# Sequence changes in a minibinder against immunity protein Imm1

The target was the bacterial immunity protein Imm1.

Target sequence: MKLNFKDYAIEPLPERDFLDANSLNDFLEDQRNESMMCKLVSDSGYQLQIGIDGDIGCAQFLSNDDMPPYYMALAPIQIIEEDSHDFDMTGSATYVASEHCLPFDLLKKIVIEFLQTGQRSELVKWEEV

Starting binder: RPAYVDRMSPPPRAFTERQLREIRELLATTTDPRKRALLERAIEHAGQPIYAGMLPKVLREAR

Structure prediction before any mutation:
């Protein structure tokens, strides 16, 4: 399975292919400290849009044609005290409600399972949004 | 770096424009401060990647 990565926060948009879980894992660990929002496009016909900000992440699953339905991963536990978290994307911020704010290690597992299956991870519930 | 918004997020989804129109119409008649805040935030952030996909949920919560 191949994922095509695009970083929304950097110009020109860097693109990279991931073919195996280890290289994707190492990449995500390297990005943890730099904060980012990006999309991962699978040849399964689906994409995963993610945000990473240190220990907090979020994930949205949708078709590669950008059409609904859209699914947000639901956090199994509350990890922030505020009602929401602002994910910074070069000059603007994306507001994500606390029920969608994931621990980074869980986000990483979700992304790795998406690389392997092309589908939503069963490690969390998903809300059709 | 000559960067400005020339690498803006992908254009808003076509579905999003229809939802934004509905959000603005609802805001014109909504008096509940919590619902107004949800609608105003949606107008502000609708162009952002992940948030654009949340607009159907925002409409359900604000109705």
């Amino acid at each position: 399975m191949k994922l095509n990565f695009k970083d929304y926060a950097i110009e020109p948009l860097p693109e990279r292919d991931f073919l195996d879980a280890n290289s994707l894992n190492d990449f995500l660990e390297d990005q943890r400290n730099e904060s980012m929002m990006c999309k991962l496009v699978s040849d399964s016909g689906y994409q995963l849009q993610i945000g990473i900000d240190g220990d907090i992440g979020c994930a949205q699953f949708l078709s590669n044609d950008d059409m609904p339905p859209y699914y947000m991963a639901l956090a199994p536990i509350q990890i922030i005290e505020e009602d929401s978290h602002d994910f910074d994307m070069t000059g603007s911020a994306t507001y994500v409600a606390s029920e969608h704010c994931l621990p980074f290690d869980l986000l990483k597992k979700i992304v790795i399972e998406f690389l392997q299956t092309g589908q939503r991870s069963e490690l969390v519930k998903w809300e059709e949004v | 770096r000559p960067a400005y918004v020339d690498r803006m997020s992908p254009p808003p989804r076509a579905f999003t424009e229809r939802q934004l129109r509905e959000i603005r119409e609802l805001l014109a008649t909504t008096t509940d401060p919590r619902k107004r805040a949800l609608l105003e935030r949606a107008i502000e952030h609708a162009g952002q990647p992940i948030y654009a996909g949340m607009l159907p949920k925002v409409l359900r919560e604000a109705r």

All structures and binding outcomes described here were predicted by computation, and none came from an assay.

## The first helix and central loop

Step 1 made the change I23V in the binder's first helix, where Ile23 had no consistent target contact. The modelled interface deteriorated severely, with no reliable bound arrangement. Contacts did not explain this, although the smaller valine may have supported the binder's own fold less well.

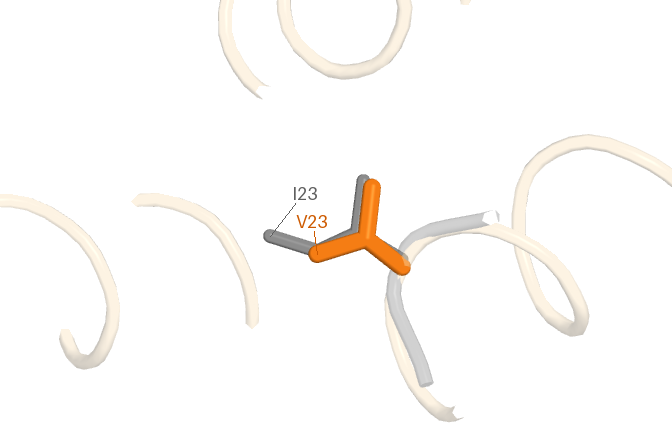
The binder's I23V site with no target residue in range, in the close-up colours of gray for old side chains, orange for new and blue for the target. In every panel, a dashed line is a polar contact in that particular model; a bond that most other predictions lack is treated as absent in the text.

Step 2 introduced P10Q in the same helix, replacing a proline that lay against target Tyr8. This was predicted to strengthen binding, and the variant became the parent sequence. The binder shifted, but Gln10 had no lasting target contact, so the benefit was probably indirect, perhaps from a less constrained backbone.

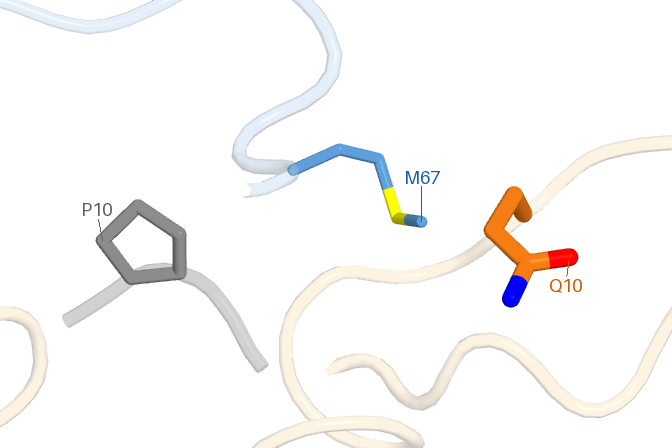
P10Q beside target Met67.

In step 3, Q48E replaced a loop glutamine that hydrogen-bonded to target Ser92, Thr94 and the Ala93 backbone. Predicted binding weakened sharply, and the binder could not be placed with confidence. Glutamate has a similar shape but is charged and lacks the amide's hydrogen-bond donor, which may have suited this strand poorly.

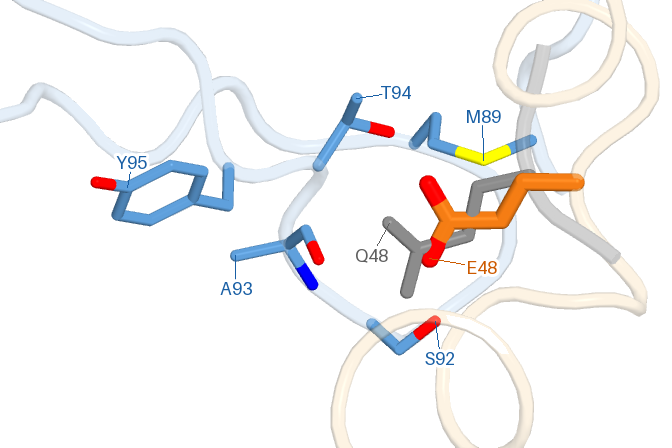
Q48E near target Met89 and Ser92 to Tyr95.

Step 4 combined Q10E+P12F+I50F. Binder Gln10 had no regular partner, and Pro12 touched target Asp66. The binder's Ile50 nestled among target Met37, Gln49, Ile50 and Met72, with backbone hydrogen bonds to Gln49 and Gln60. The modelled interface deteriorated. Glu10 remained unengaged, Phe12 added target Tyr70, and Phe50 reached further, to target residues including Cys58, Thr94 and Val96. However, the binder moved, and its Pro49 and Met54 lost target Met89 and Val129, respectively. The larger rings may have gained contacts at the expense of the overall fit.

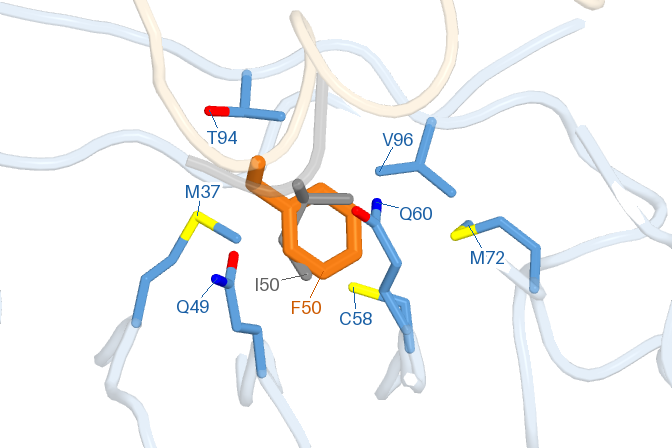
I50F among target Met37, Gln49, Cys58, Gln60, Met72, Thr94 and Val96.

## The third helix and its approach

Step 5 placed G53H in the binder's third helix, where glycine only grazed target Gln60, Tyr70 and Val129. The change was predicted to weaken binding greatly and gave no dependable complex. In this sequence background, there may have been too little room for a ring.

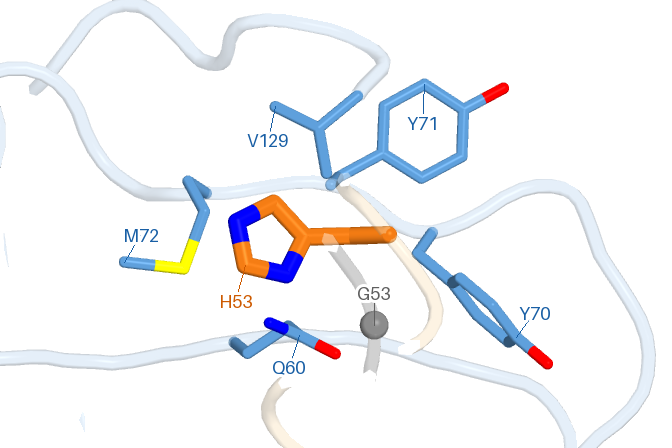
G53H near target Gln60, Tyr70, Tyr71, Met72 and Val129.

Step 6 tested I50T+Y51E+K57E. Binder Ile50 occupied the pocket around target Met37 and Met72, Tyr51 rested on target Tyr95, and Lys57 formed a salt bridge with target Glu127 while contacting Val129. A large deterioration followed, leaving the modelled placement uncertain. Less hydrophobic surface, loss of the aromatic contact and charge repulsion near Glu127 could each have contributed.

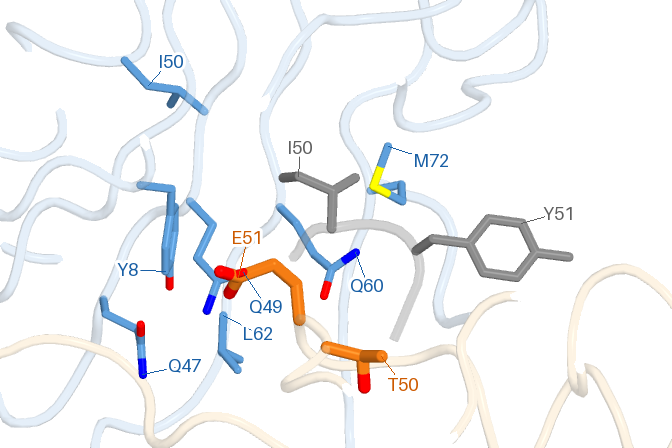
I50T+Y51E with target residues including Tyr8, Gln49, Gln60 and Met72.

Step 7, Q48P+I50L+M54S, altered the binder's hydrogen-bonding Gln48, its pocket residue Ile50, and Met54, which leaned on target Met72 and Val129. Binding was predicted to weaken greatly, and no convincing arrangement emerged. Proline cannot supply glutamine's side-chain bonds, and serine offers little of methionine's greasy surface, but the individual effects were not separated.

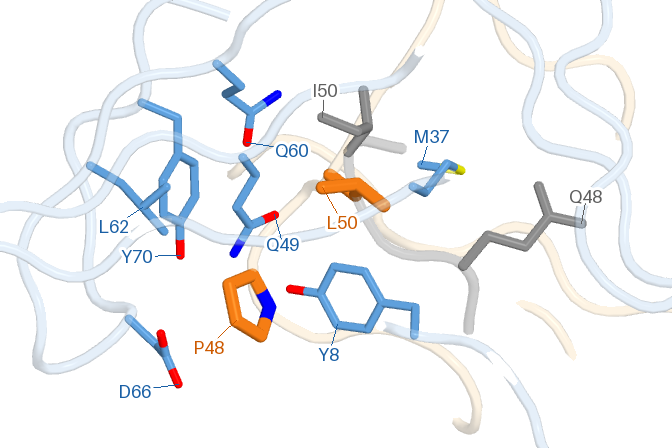
Q48P+I50L with target residues including Met37, Gln49, Gln60 and Tyr70.

Step 8 applied Q10N+P12L+I50M to the binder's unengaged Gln10, its Pro12 beside target Asp66, and its pocket isoleucine. The modelled interface deteriorated, and the binder changed position. Asn10 met target Tyr8, Leu12 lost hold of the target, and Met50 kept the pocket packing while extending it to target Cys58 and Gln60. Flexible residues may have held the binder less precisely than proline and isoleucine.

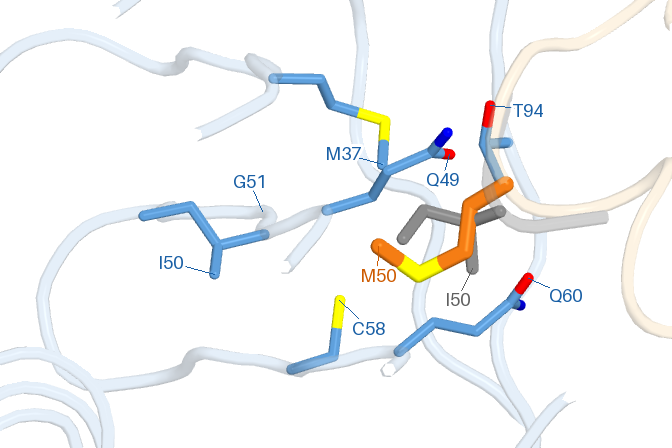
I50M among target residues including Met37, Gln49, Cys58 and Gln60.

In step 9, K57L alone replaced the lysine that paired with target Glu127 and lay along Val129. Predicted binding weakened steeply, without a trustworthy bound structure. Leucine could offer nonpolar contact but no salt bridge, suggesting that positive charge mattered at this acidic edge.

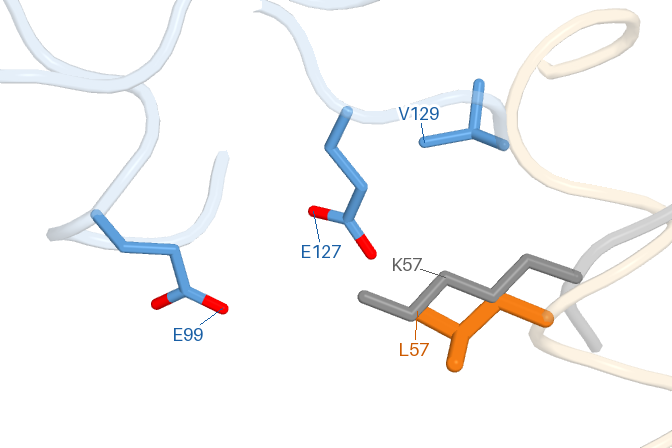
K57L near target Glu99, Glu127 and Val129.

Step 10 brought together R41I+Q48V+P56M. Binder Arg41, in the second helix, touched target Tyr95, Gln48 bonded to the target's Ser92 to Thr94 stretch, and Pro56 contacted target Tyr70 and Val129. The modelled interface deteriorated badly, and the binder's position was unresolved. Loss of the glutamine's bonds was one plausible cause, though either other change could have been responsible.

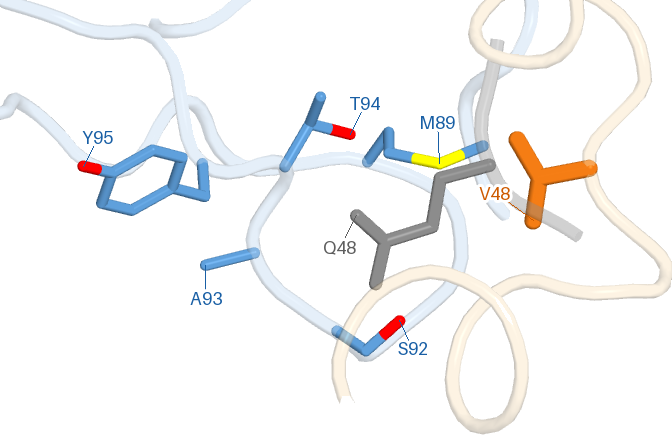
Q48V near target Met89 and Ser92 to Tyr95.

## The helices around target Tyr70 and Tyr95

Step 11 combined P11A+T16Y+G53H. Binder Pro11 and Thr16 had no persistent target contacts, and Gly53 lay just within reach of target Gln60, Tyr70 and Val129. The modelled interface improved greatly, and this variant became the parent sequence. His53 hydrogen-bonded to target Gln60 and packed against both Gln60 and Tyr70, whereas Ala11 only brushed target Met67 and Tyr16 found no partner.

The binder also repositioned. Its Tyr4 gained target Tyr8 and Gln49 and its Pro12 gained Met67, while the hydrogen bonds from binder Gln48 to target Ser92 and from binder Ile50 to target Gln49 disappeared. Because G53H alone had weakened predicted binding, the gain belonged to the combination. One or both first-helix changes may have allowed an orientation that accommodated histidine.

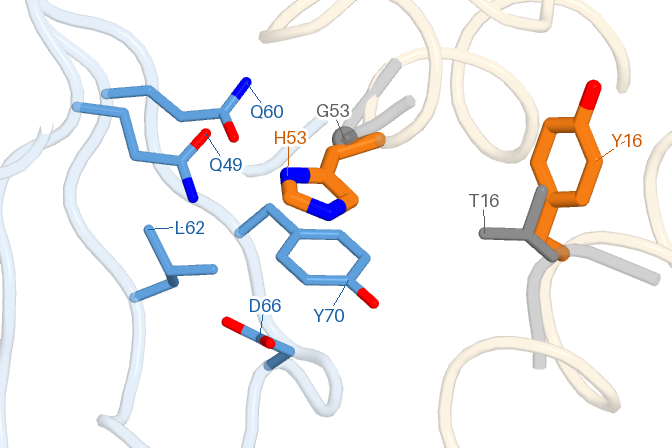
G53H and T16Y with target Gln49, Gln60, Leu62, Asp66 and Tyr70.

Step 12 made H45M in the binder's second helix, where histidine lay against target Tyr95. This was predicted to weaken binding severely, with no credible placement. A flexible methionine may have been a poor substitute for a flat, polar ring beside the tyrosine.

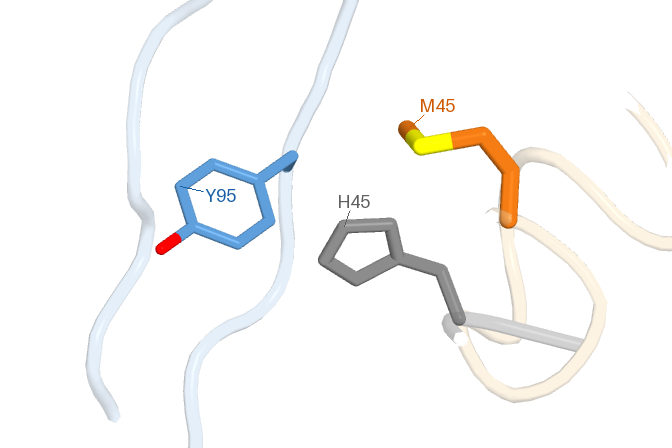
H45M beside target Tyr95.

In step 13, P12D replaced the binder proline that touched target Asp66 and Met67. The modelled interface deteriorated sharply and could no longer be defined reliably. An aspartate here would probably be repelled by target Asp65 and Asp66, besides lacking proline's rigidity.

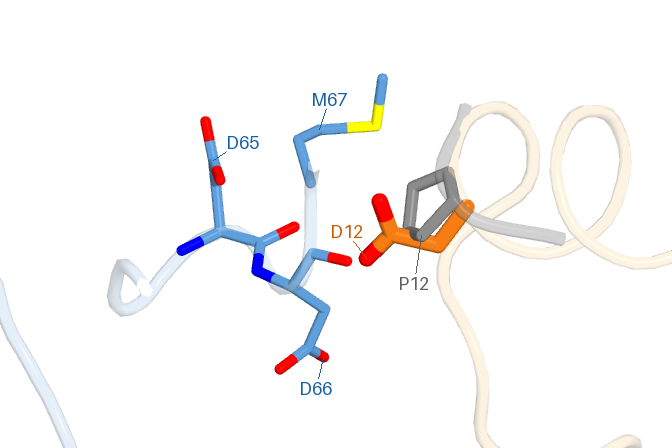
P12D near target Asp65, Asp66 and Met67.

## The pocket and the interface edges

Step 14 tested P12I+I50L+K57H, changing the binder's contacts with the target's Asp66 loop, Met37 pocket and Glu127, respectively. Predicted binding weakened greatly, and no well-defined complex was obtained. Histidine is shorter than lysine and mostly neutral, so a lost salt bridge was plausible, but both other changes also altered packing shapes.

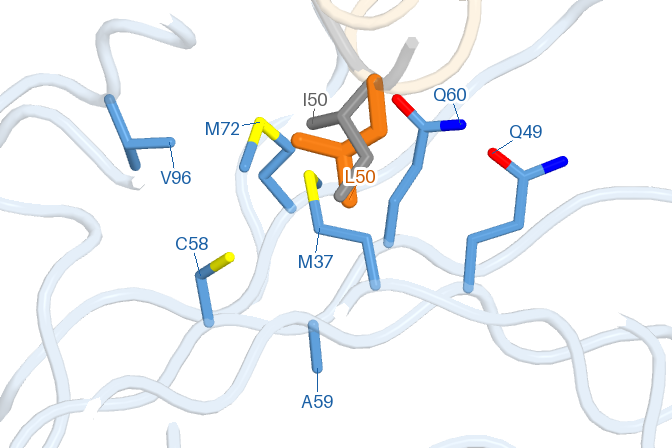
I50L among target residues including Met37, Cys58, Gln60, Met72 and Val96.

Step 15 introduced P2V+R7Q+I50M. Binder Pro2 had no stable target contact, Arg7 skimmed target Tyr8 and Ala9, and Ile50 sat in the pocket. The modelled interface deteriorated substantially. Val2 stayed free, Gln7 lightly touched target Lys39, and Met50 again added target Cys58 and Gln60. The binder shifted, losing the hydrogen bond from its Tyr4 to target Gln49 and the contact of its Pro49 with target Met37. Extra pocket contacts apparently did not offset these disturbances.

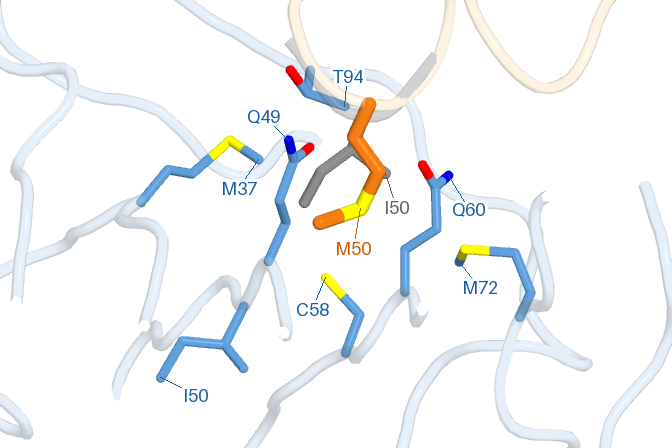
I50M among target residues including Met37, Cys58, Gln60 and Met72.

Step 16 made P2L at the binder's unengaged Pro2. Predicted binding was essentially unchanged, and the parent sequence was retained. Leu2 also had no sustained contact, consistent with a position outside the interface.

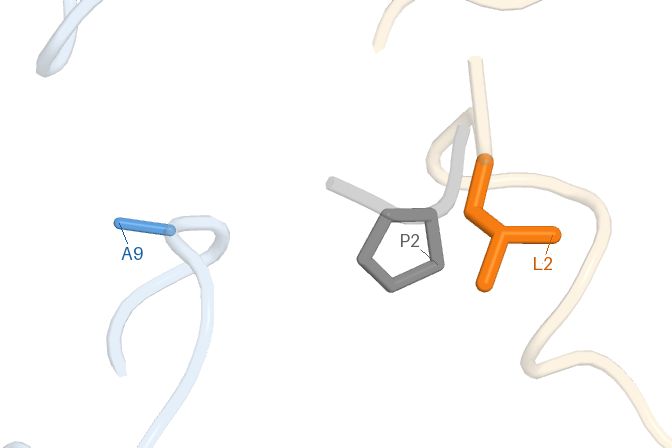
P2L near target Ala9.

Step 17 combined Q48L+Y51Q+K57R. Binder Gln48 now lay on target Ala93 and Thr94 and bonded to the Tyr95 backbone, Tyr51 rested on target Tyr95, and Lys57 contacted target Glu127 and Val129. Together the changes were predicted to weaken binding. Leu48 kept only Thr94, while Gln51 contacted Tyr95 and bonded to its backbone. Arg57 kept lysine's partners and added a salt bridge to target Glu99 and a hydrogen bond to His100. Losing the amide at position 48 or the ring at 51 may have outweighed these additions, and arginine's own effect remained unknown.

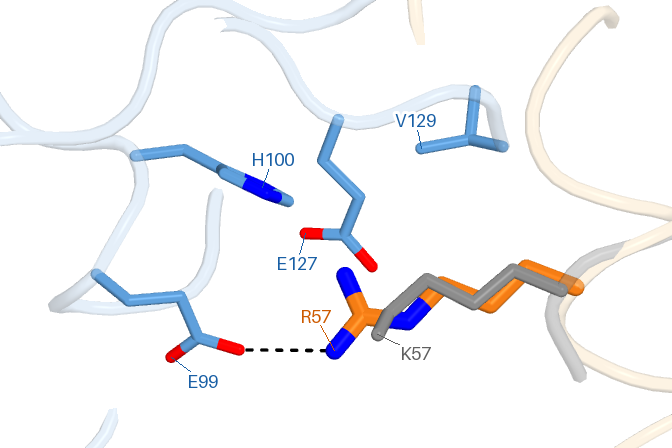
K57R with target Glu99, His100, Glu127 and Val129.

## The interface as a whole

The best design came from step 11 and carried P10Q+P11A+T16Y+G53H. Its interface was modelled with confidence, and it was predicted to bind much more strongly than the starting binder.

Final binder: RPAYVDRMSQAPRAFYERQLREIRELLATTTDPRKRALLERAIEHAGQPIYAHMLPKVLREAR

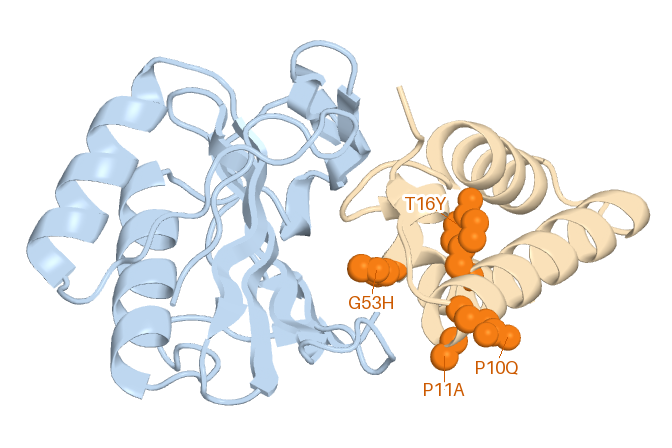
The final complex, with the target pale blue, the binder pale orange and side chains that differ from the start as orange spheres.

The predictions favored a branched hydrophobic residue, Ile50, in the target's Met37 and Met72 pocket, and a neutral amide, Gln48, along the strand from Ala93 to Tyr95. Every alternative at position 50 fared worse, though always alongside other changes. Target Tyr95 was met by the binder's Arg41 and the rings of His45 and Tyr51. Binder Met54 and Pro56 supplied nonpolar cover for target Val129, and Lys57 supplied positive charge for Glu127. Binder Tyr4 engaged target Tyr8 and Gln49, while Pro12 and Phe15 covered the target loop from Asp66 to Tyr70. Histidine at binder position 53 suited target Gln60 and Tyr70 only in the company of the P11A+T16Y pair.

The predictions argued against acidic residues at binder positions 12 and 48, removing the charge at 57, replacing the ring at 45 with methionine, and shortening Ile23 despite its lack of target contact. Added contacts at one site were not enough on their own, and appeared useful only when the rest of the binder remained well seated.